# A helical minibinder at the surface of NEURL4

A helical cysteine, in the company of aromatic and basic side chains, distinguishes this site on human Neuralized-like protein 4 (NEURL4). Variants of an 83-residue minibinder were compared against it in rounds, each made from the best design so far, called the reference. All structures were computed, and every effect on binding is a prediction drawn from them, not a measurement.

Target sequence: TLEFLENHGKNILLSNGNRTATRVASYNQGIVVINQPLVPQLLVQVRIDFLNRQWTSSLVLGVITCAPERLNFPASACALKRAAWLLRGRGVFHNGLKICEKFGPNLDTCPEGTILGLRLDSSGGLHLHVNGVDQGVAVPDVPQPCHALVDLYGQCEQVTIVNP

Starting binder sequence: SKEEDLFKSAEELAKFALEMLEKGDYVYAAEYYLVAAEDALEAGNPELAFEYARKAIELAKKSGNEEMLEEAEELLEKIKEEL

The predicted pose of the binder on its target:
Amino acid sequence: TLEFLENHGKNILLSNGNRTATRVASYNQGIVVINQPLVPQLLVQVRIDFLNRQWTSSLVLGVITCAPERLNFPASACALKRAAWLLRGRGVFHNGLKICEKFGPNLDTCPEGTILGLRLDSSGGLHLHVNGVDQGVAVPDVPQPCHALVDLYGQCEQVTIVNP
Amino acid sequence: SKEEDLFKSAEELAKFALEMLEKGDYVYAAEYYLVAAEDALEAGNPELAFEYARKAIELAKKSGNEEMLEEAEELLEKIKEEL
């Protein structure tokens, strides 16, 4: 089954059979990774459960292409400089550099209850889904294996893995 | 080189910090400046690292986030050892 890995940010508490991640302190140290690599036909979905509007920015969603079990995570996803493809706000970032200004909806404005999904297509393209609707290819050729990553940053205090 | 890559990364992170400032997100702006300062220091440019860390401190104070302020002040003290 899909679960968040036990290797996660310092401010994360896992619950619900490791399918729910809660940031229990501060605004950062909230990186979590899904335990299985993405493969074609696997849709990984998380629901935004709780937001704290005291912060302006919200979660970051993406993939890492290195082995996640023993990776030392930085305080926030913005510091991932290797093997990372990230969606933040409306931008797409590779290893800390913005490669697309506007893709899909603005993640900073997604309300509680939003279901965000990631999948690879057969060509290695990374697709974002929002509430079941495919937003298209965010990144055309992500190396495999890769794992889905969520940074419970700022506003975002809890997400839960949900089945498609 | 690794140093050149780190310097470029630091400059890009500072640009993202300014983007967050335009949105009024002082916490995220300060976070970007902190990471930029770390990269600048690792790139061998402690003067640039100092400037970015100072900006992070200013933004942490403006946001009222004490944990971030502590983190930024610790980094600034580390950078001063290299000046």

## Binder positions 27 and 16

The first round changed Val27 to Ile in the binder's second helix, a swap expected to reduce affinity. Neither this variant nor the starting design could be placed reliably on the target, so no contact explained the difference.

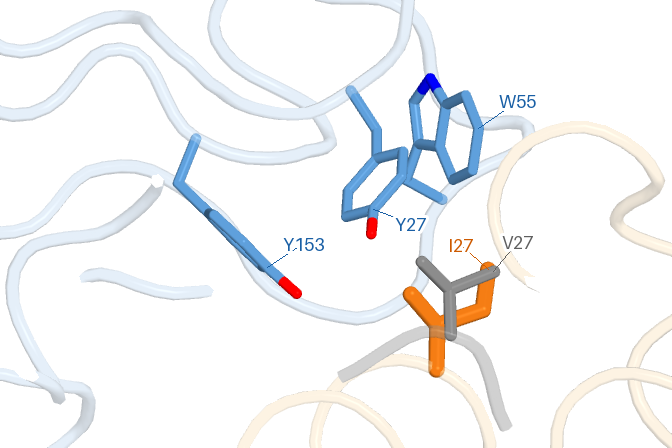
Binder Val27 (gray) to Ile (orange), with target Tyr27, Trp55 and Tyr153 in blue. Throughout, dashed lines are the polar contacts of just the one model drawn; the discussion ignores those that don't recur across predictions.

Changing Phe16 to Glu in the binder's first helix left predicted affinity about the same. An aromatic ring gave way to a carboxylate, but with both poses uncertain, this said little about the position. The starting design remained the reference.

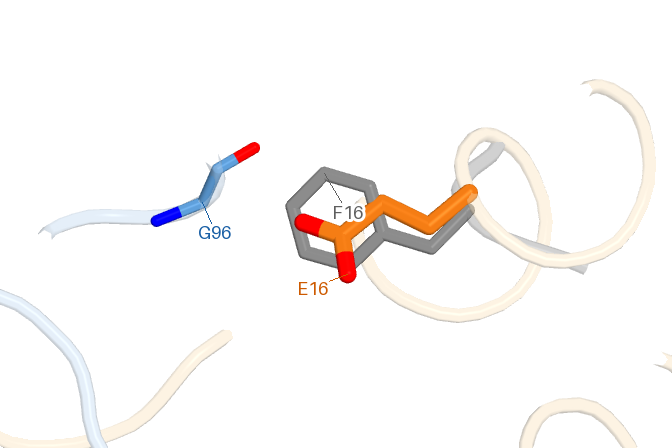
Binder Phe16 to Glu, with target Gly96 and the old binder overlaid on the new pose.

With Val27 to Leu, the binder was predicted to bind more tightly. It now took up a defined pose, with Leu27 against target Tyr27 and Trp55. Leucine branches farther from the backbone than valine or isoleucine and is more at home in a helix, which may have helped it fit these aromatic rings. This variant became the reference.

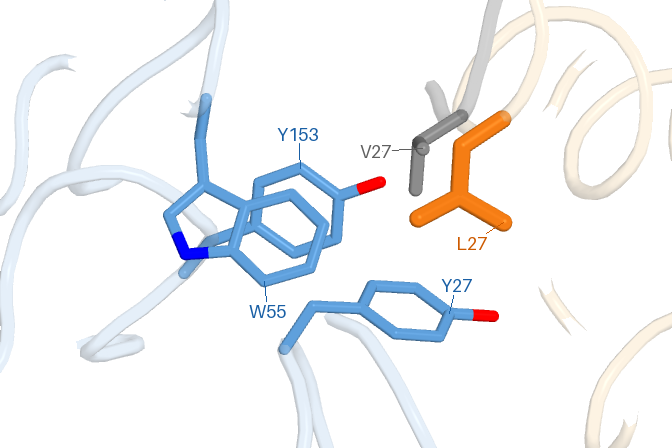
Binder Val27 to Leu, with target Tyr27, Trp55 and Tyr153.

## The face of the second helix

Swapping binder Tyr28 to Val was expected to reduce affinity. The tyrosine had lain against target Ser57, Cys78, Arg88 and Tyr153, whereas the valine variant had no dependable pose. A short, branched side chain probably could not reach across this patch, and Tyr28 was retained.

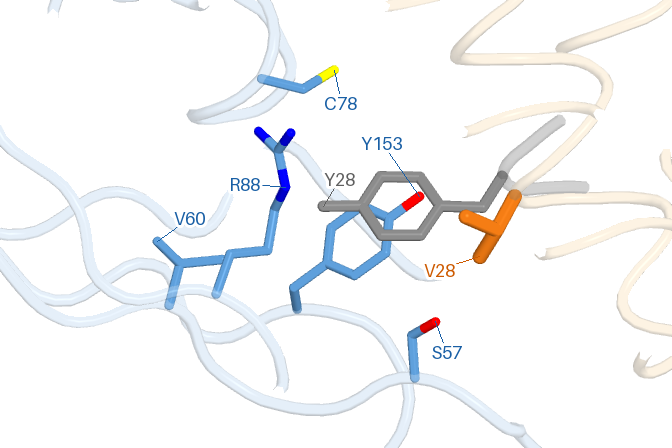
Binder Tyr28 to Val, with target Ser57, Cys78, Arg88 and Tyr153.

The next round, binder Glu31 to Asn, gave a design predicted to bind far more weakly. Glu31 had formed hydrogen bonds with target Ser76 and Tyr153 while resting on Cys78, and after the swap the binder's placement became uncertain. Asparagine can also form hydrogen bonds, but it is shorter and neutral, so reach, charge or both may have mattered. Glu31 stayed.

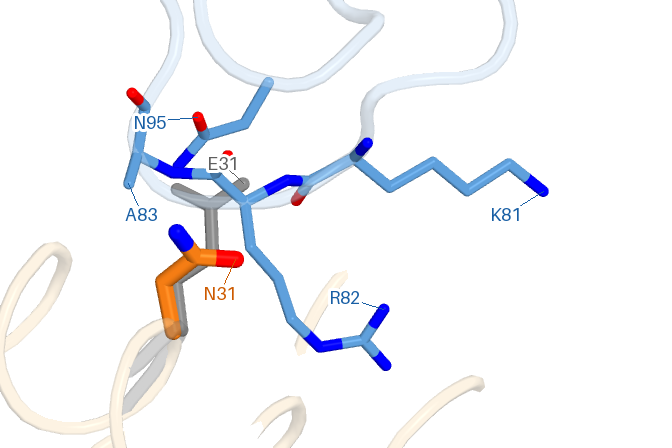
Binder Glu31 to Asn, with target Lys81, Arg82, Ala83 and Asn95 and the old binder overlaid on the new pose.

One helical turn farther along the binder, Val35 to Leu was expected to enhance affinity. Valine had met only target Ala79, while leucine covered Cys78 as well, and binder Tyr32 gained packing against target Arg88. The extra carbon plausibly let the side chain close onto these small residues in the target's helix. Leu35 joined Leu27 in the reference.

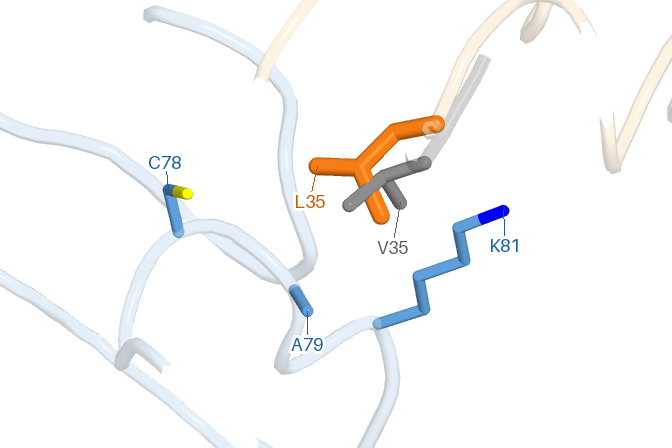
Binder Val35 to Leu, with target Cys78, Ala79 and Lys81.

Much weaker binding was predicted for binder Tyr28 to His. The pose that had set the tyrosine against target Ser57, Cys78, Arg88 and Tyr153 gave way to an unreliable one. Histidine is aromatic but smaller and more polar, so this result and the valine result together suggested a need for reach and nonpolar surface. The swap was dropped.

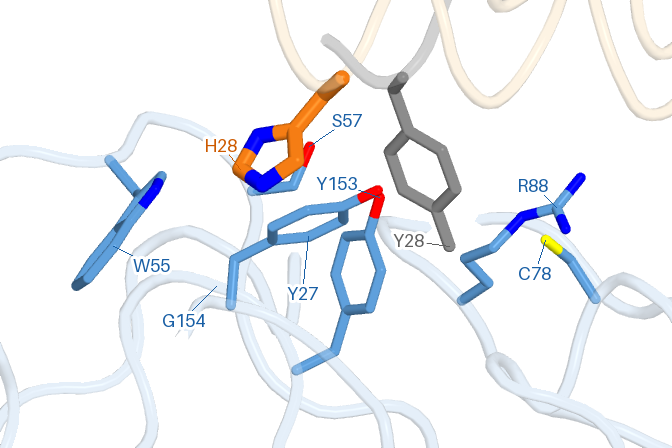
Binder Tyr28 to His, with target Trp55, Ser57, Cys78, Arg88 and Tyr153.

Changing binder Leu27 to Met was expected to reduce affinity sharply. Methionine still touched target Trp55 but traded target Tyr27 for Tyr153. Elsewhere, binder Phe16 moved from target Phe93 and Lys98 to Gly96, and binder Asp25 lost its packing against target Thr56. Binder Ser9 gained a hydrogen bond to target Lys81, while binder Lys23 approached the similarly charged target Lys98. Such scattered changes suggested that leucine's shape helped seat the whole binder, and the reference kept it.

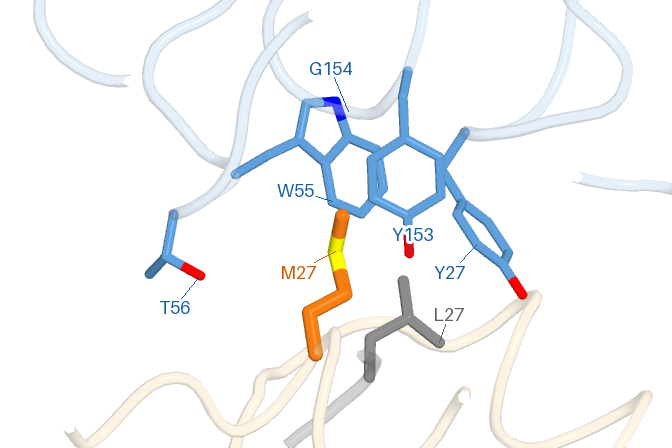
Binder Leu27 to Met, with target Tyr27, Trp55, Thr56 and Tyr153.

A binder carrying Tyr32 to His was predicted to bind far more weakly. Tyr32 had leaned on target Cys78 and Arg88 and formed a hydrogen bond with the arginine, but no clear pose emerged with histidine. The smaller ring probably could not supply the packing and the distant polar group together. Tyr32 was retained.

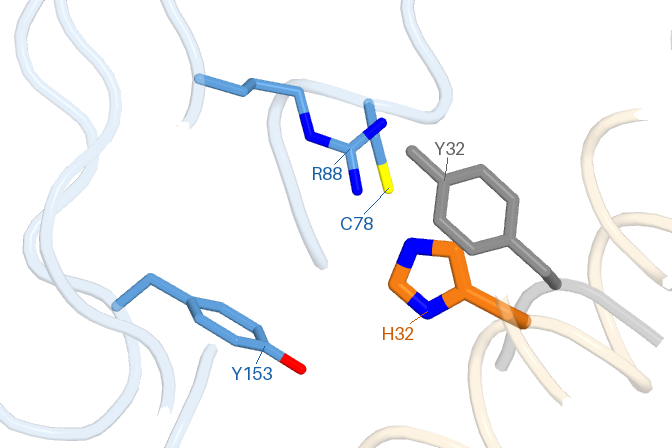
Binder Tyr32 to His, with target Cys78, Arg88 and Tyr153.

## The first helix and the target's lysines

One round combined Ser9 to Glu, Leu13 to Phe and Phe16 to Leu in the binder's first helix with Met68 to Leu in its fourth. Together, the swaps were expected to enhance affinity greatly. Ser9 and Leu13 had only grazed target Lys81. Now Glu9 formed a salt bridge with that lysine and touched target Leu97, while Phe13 spread over target Lys81, Gly96 and Leu97. Leu16 kept the contact with target Phe93 but gave up Lys98. Position 68 merely brushed target Tyr27 before and after, and binder Glu31 gained packing against that ring.

A carboxylate complements lysine's charged tip, and a flat ring can cover both its hydrocarbon stem and the backbone exposed at a glycine. Either might have contributed, but no swap was tested alone. All four passed into the reference.

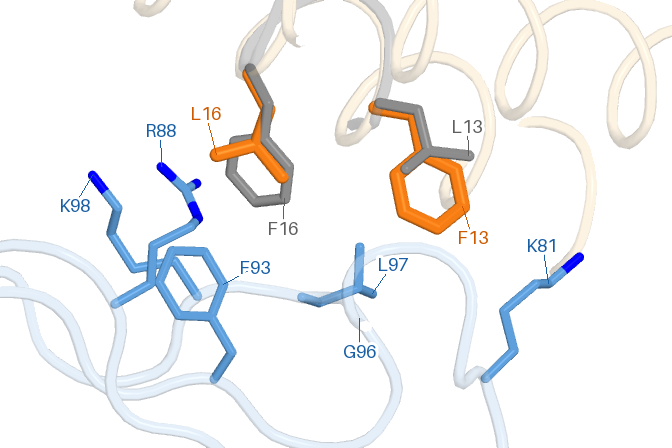
Binder Phe16 to Leu and Leu13 to Phe, with target Lys81, Phe93, Gly96, Leu97 and Lys98.

Predicted affinity was essentially unchanged by binder Glu19 to Tyr. The glutamate had formed a salt bridge with target Lys98 but also sat near the negative charge of target Glu101. Tyrosine scarcely reached Lys98, so the loss of attraction may have been offset by relief from repulsion. Binder Glu31 also gained a hydrogen bond to target Tyr27, while binder Leu16 parted from target Phe93. The reference kept Glu19.

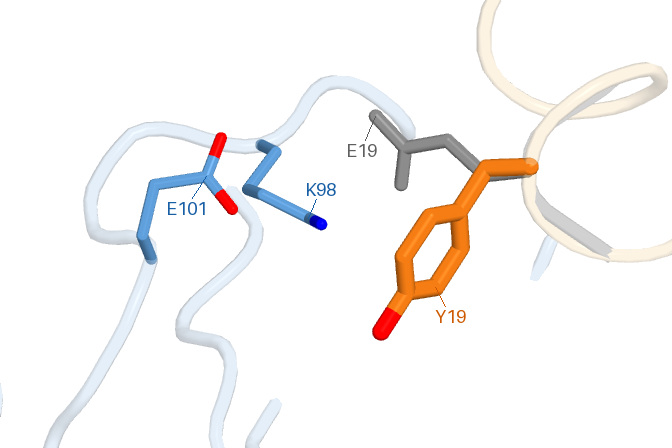
Binder Glu19 to Tyr, with target Lys98 and Glu101.

The binder swaps Glu9 to Ser, Phe13 to Leu, Leu16 to Phe and Leu27 to Phe, made together, were expected to reduce affinity greatly. With no reliable pose, neither the first helix's contacts around target Lys81 nor the packing on target Tyr27 and Trp55 could be traced. Because three swaps reversed earlier changes, the effect of Phe27 itself could not be separated. None was kept.

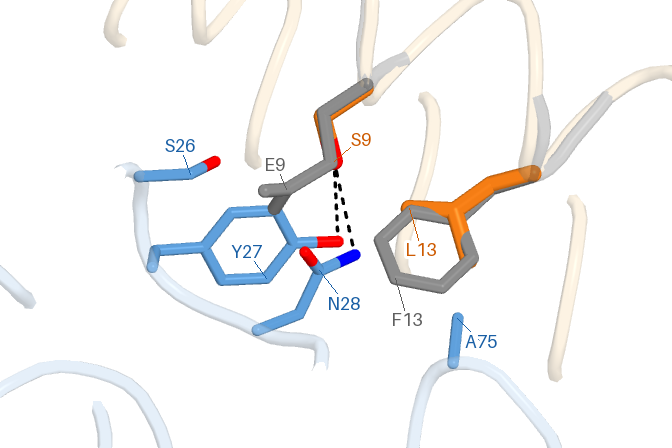
Binder Glu9 to Ser and Phe13 to Leu, with target Ser26, Tyr27, Asn28 and Ala75 and the old binder overlaid on the new pose.

Combining Glu9 to Ile, Phe13 to Leu and Leu16 to Phe produced a binder predicted to bind far more weakly. Its placement was uncertain even with Leu27 intact. Isoleucine cannot form a salt bridge with target Lys81, and leucine offers target Gly96 and Leu97 less surface than phenylalanine does. The result supported the reference's three first-helix residues as a group, and all three stayed.

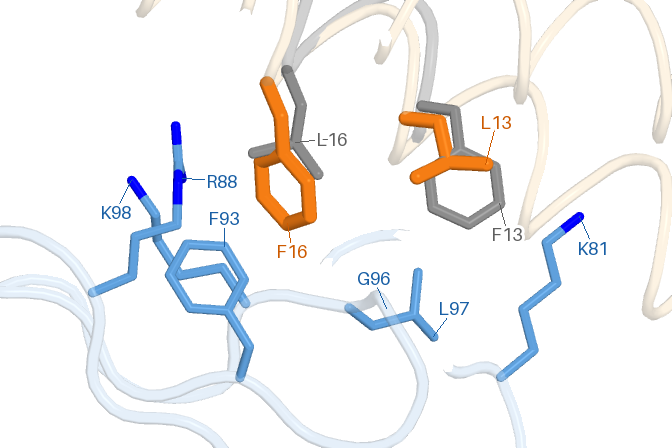
Binder Leu16 to Phe and Phe13 to Leu, with target Lys81, Phe93, Gly96, Leu97 and Lys98.

## The patch at target Arg88 and Tyr153

Changing binder Tyr28 to Met was expected to leave affinity about where it was. Methionine still lay against target Arg88 and Tyr153, and its backbone formed a hydrogen bond with the latter, but it no longer met Ser57 or Cys78. New hydrogen bonds linked the backbone of binder Gly24 to target Thr56, and binder Glu31 to target Tyr27 in place of Tyr153. Binder Leu35 lost target Cys78, and binder Lys23 drew near the positive target Arg88.

These gains and losses may have balanced. Unlike valine or histidine, methionine apparently had enough length and nonpolar surface to stand in for tyrosine. The reference was left unchanged.

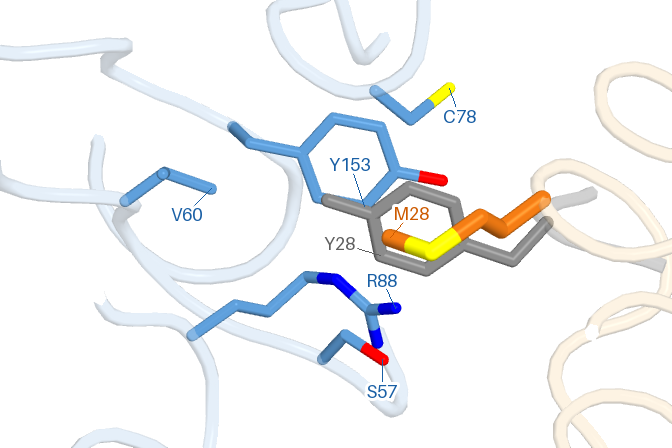
Binder Tyr28 to Met, with target Ser57, Cys78, Arg88 and Tyr153.

## The assembled interface

The best design carried Ser9 to Glu, Leu13 to Phe, Phe16 to Leu, Val27 to Leu, Val35 to Leu and Met68 to Leu. It was predicted to bind far more tightly than the starting design, and its interface was modelled with confidence.

Final binder sequence: SKEEDLFKEAEEFAKLALEMLEKGDYLYAAEYYLLAAEDALEAGNPELAFEYARKAIELAKKSGNEELLEEAEELLEKIKEEL

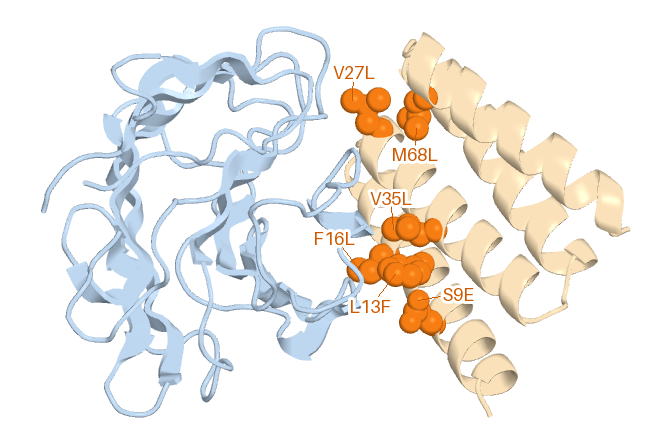
The final complex, with the target in pale blue, the binder in pale orange and side chains that differ from the start as orange spheres.

On the binder's second helix, the predictions favored leucine at 27 against target Tyr27 and Trp55, and leucine at 35 over target Cys78 and Ala79. Position 28 called for a long, largely nonpolar side chain, tyrosine or methionine, against target Arg88 and Tyr153. Binder Glu31 and Tyr32 combined packing with hydrogen bonds, the former to target Ser76 and Tyr153 and the latter to target Arg88.

On the first helix, the predictions favored Glu9, Phe13 and Leu16 as a set: an acid for target Lys81, a ring over target Gly96 and Leu97, and an aliphatic side chain on target Phe93. Binder position 19, near target residues of opposite charge, accepted either glutamate or tyrosine.

The binder choices to avoid, by these predictions, were valine, isoleucine or methionine at 27, valine or histidine at 28, asparagine at 31, histidine at 32, valine at 35, and replacing the first-helix set as a whole. Across the site, a side chain's length and shape appeared to count as much as its chemical class.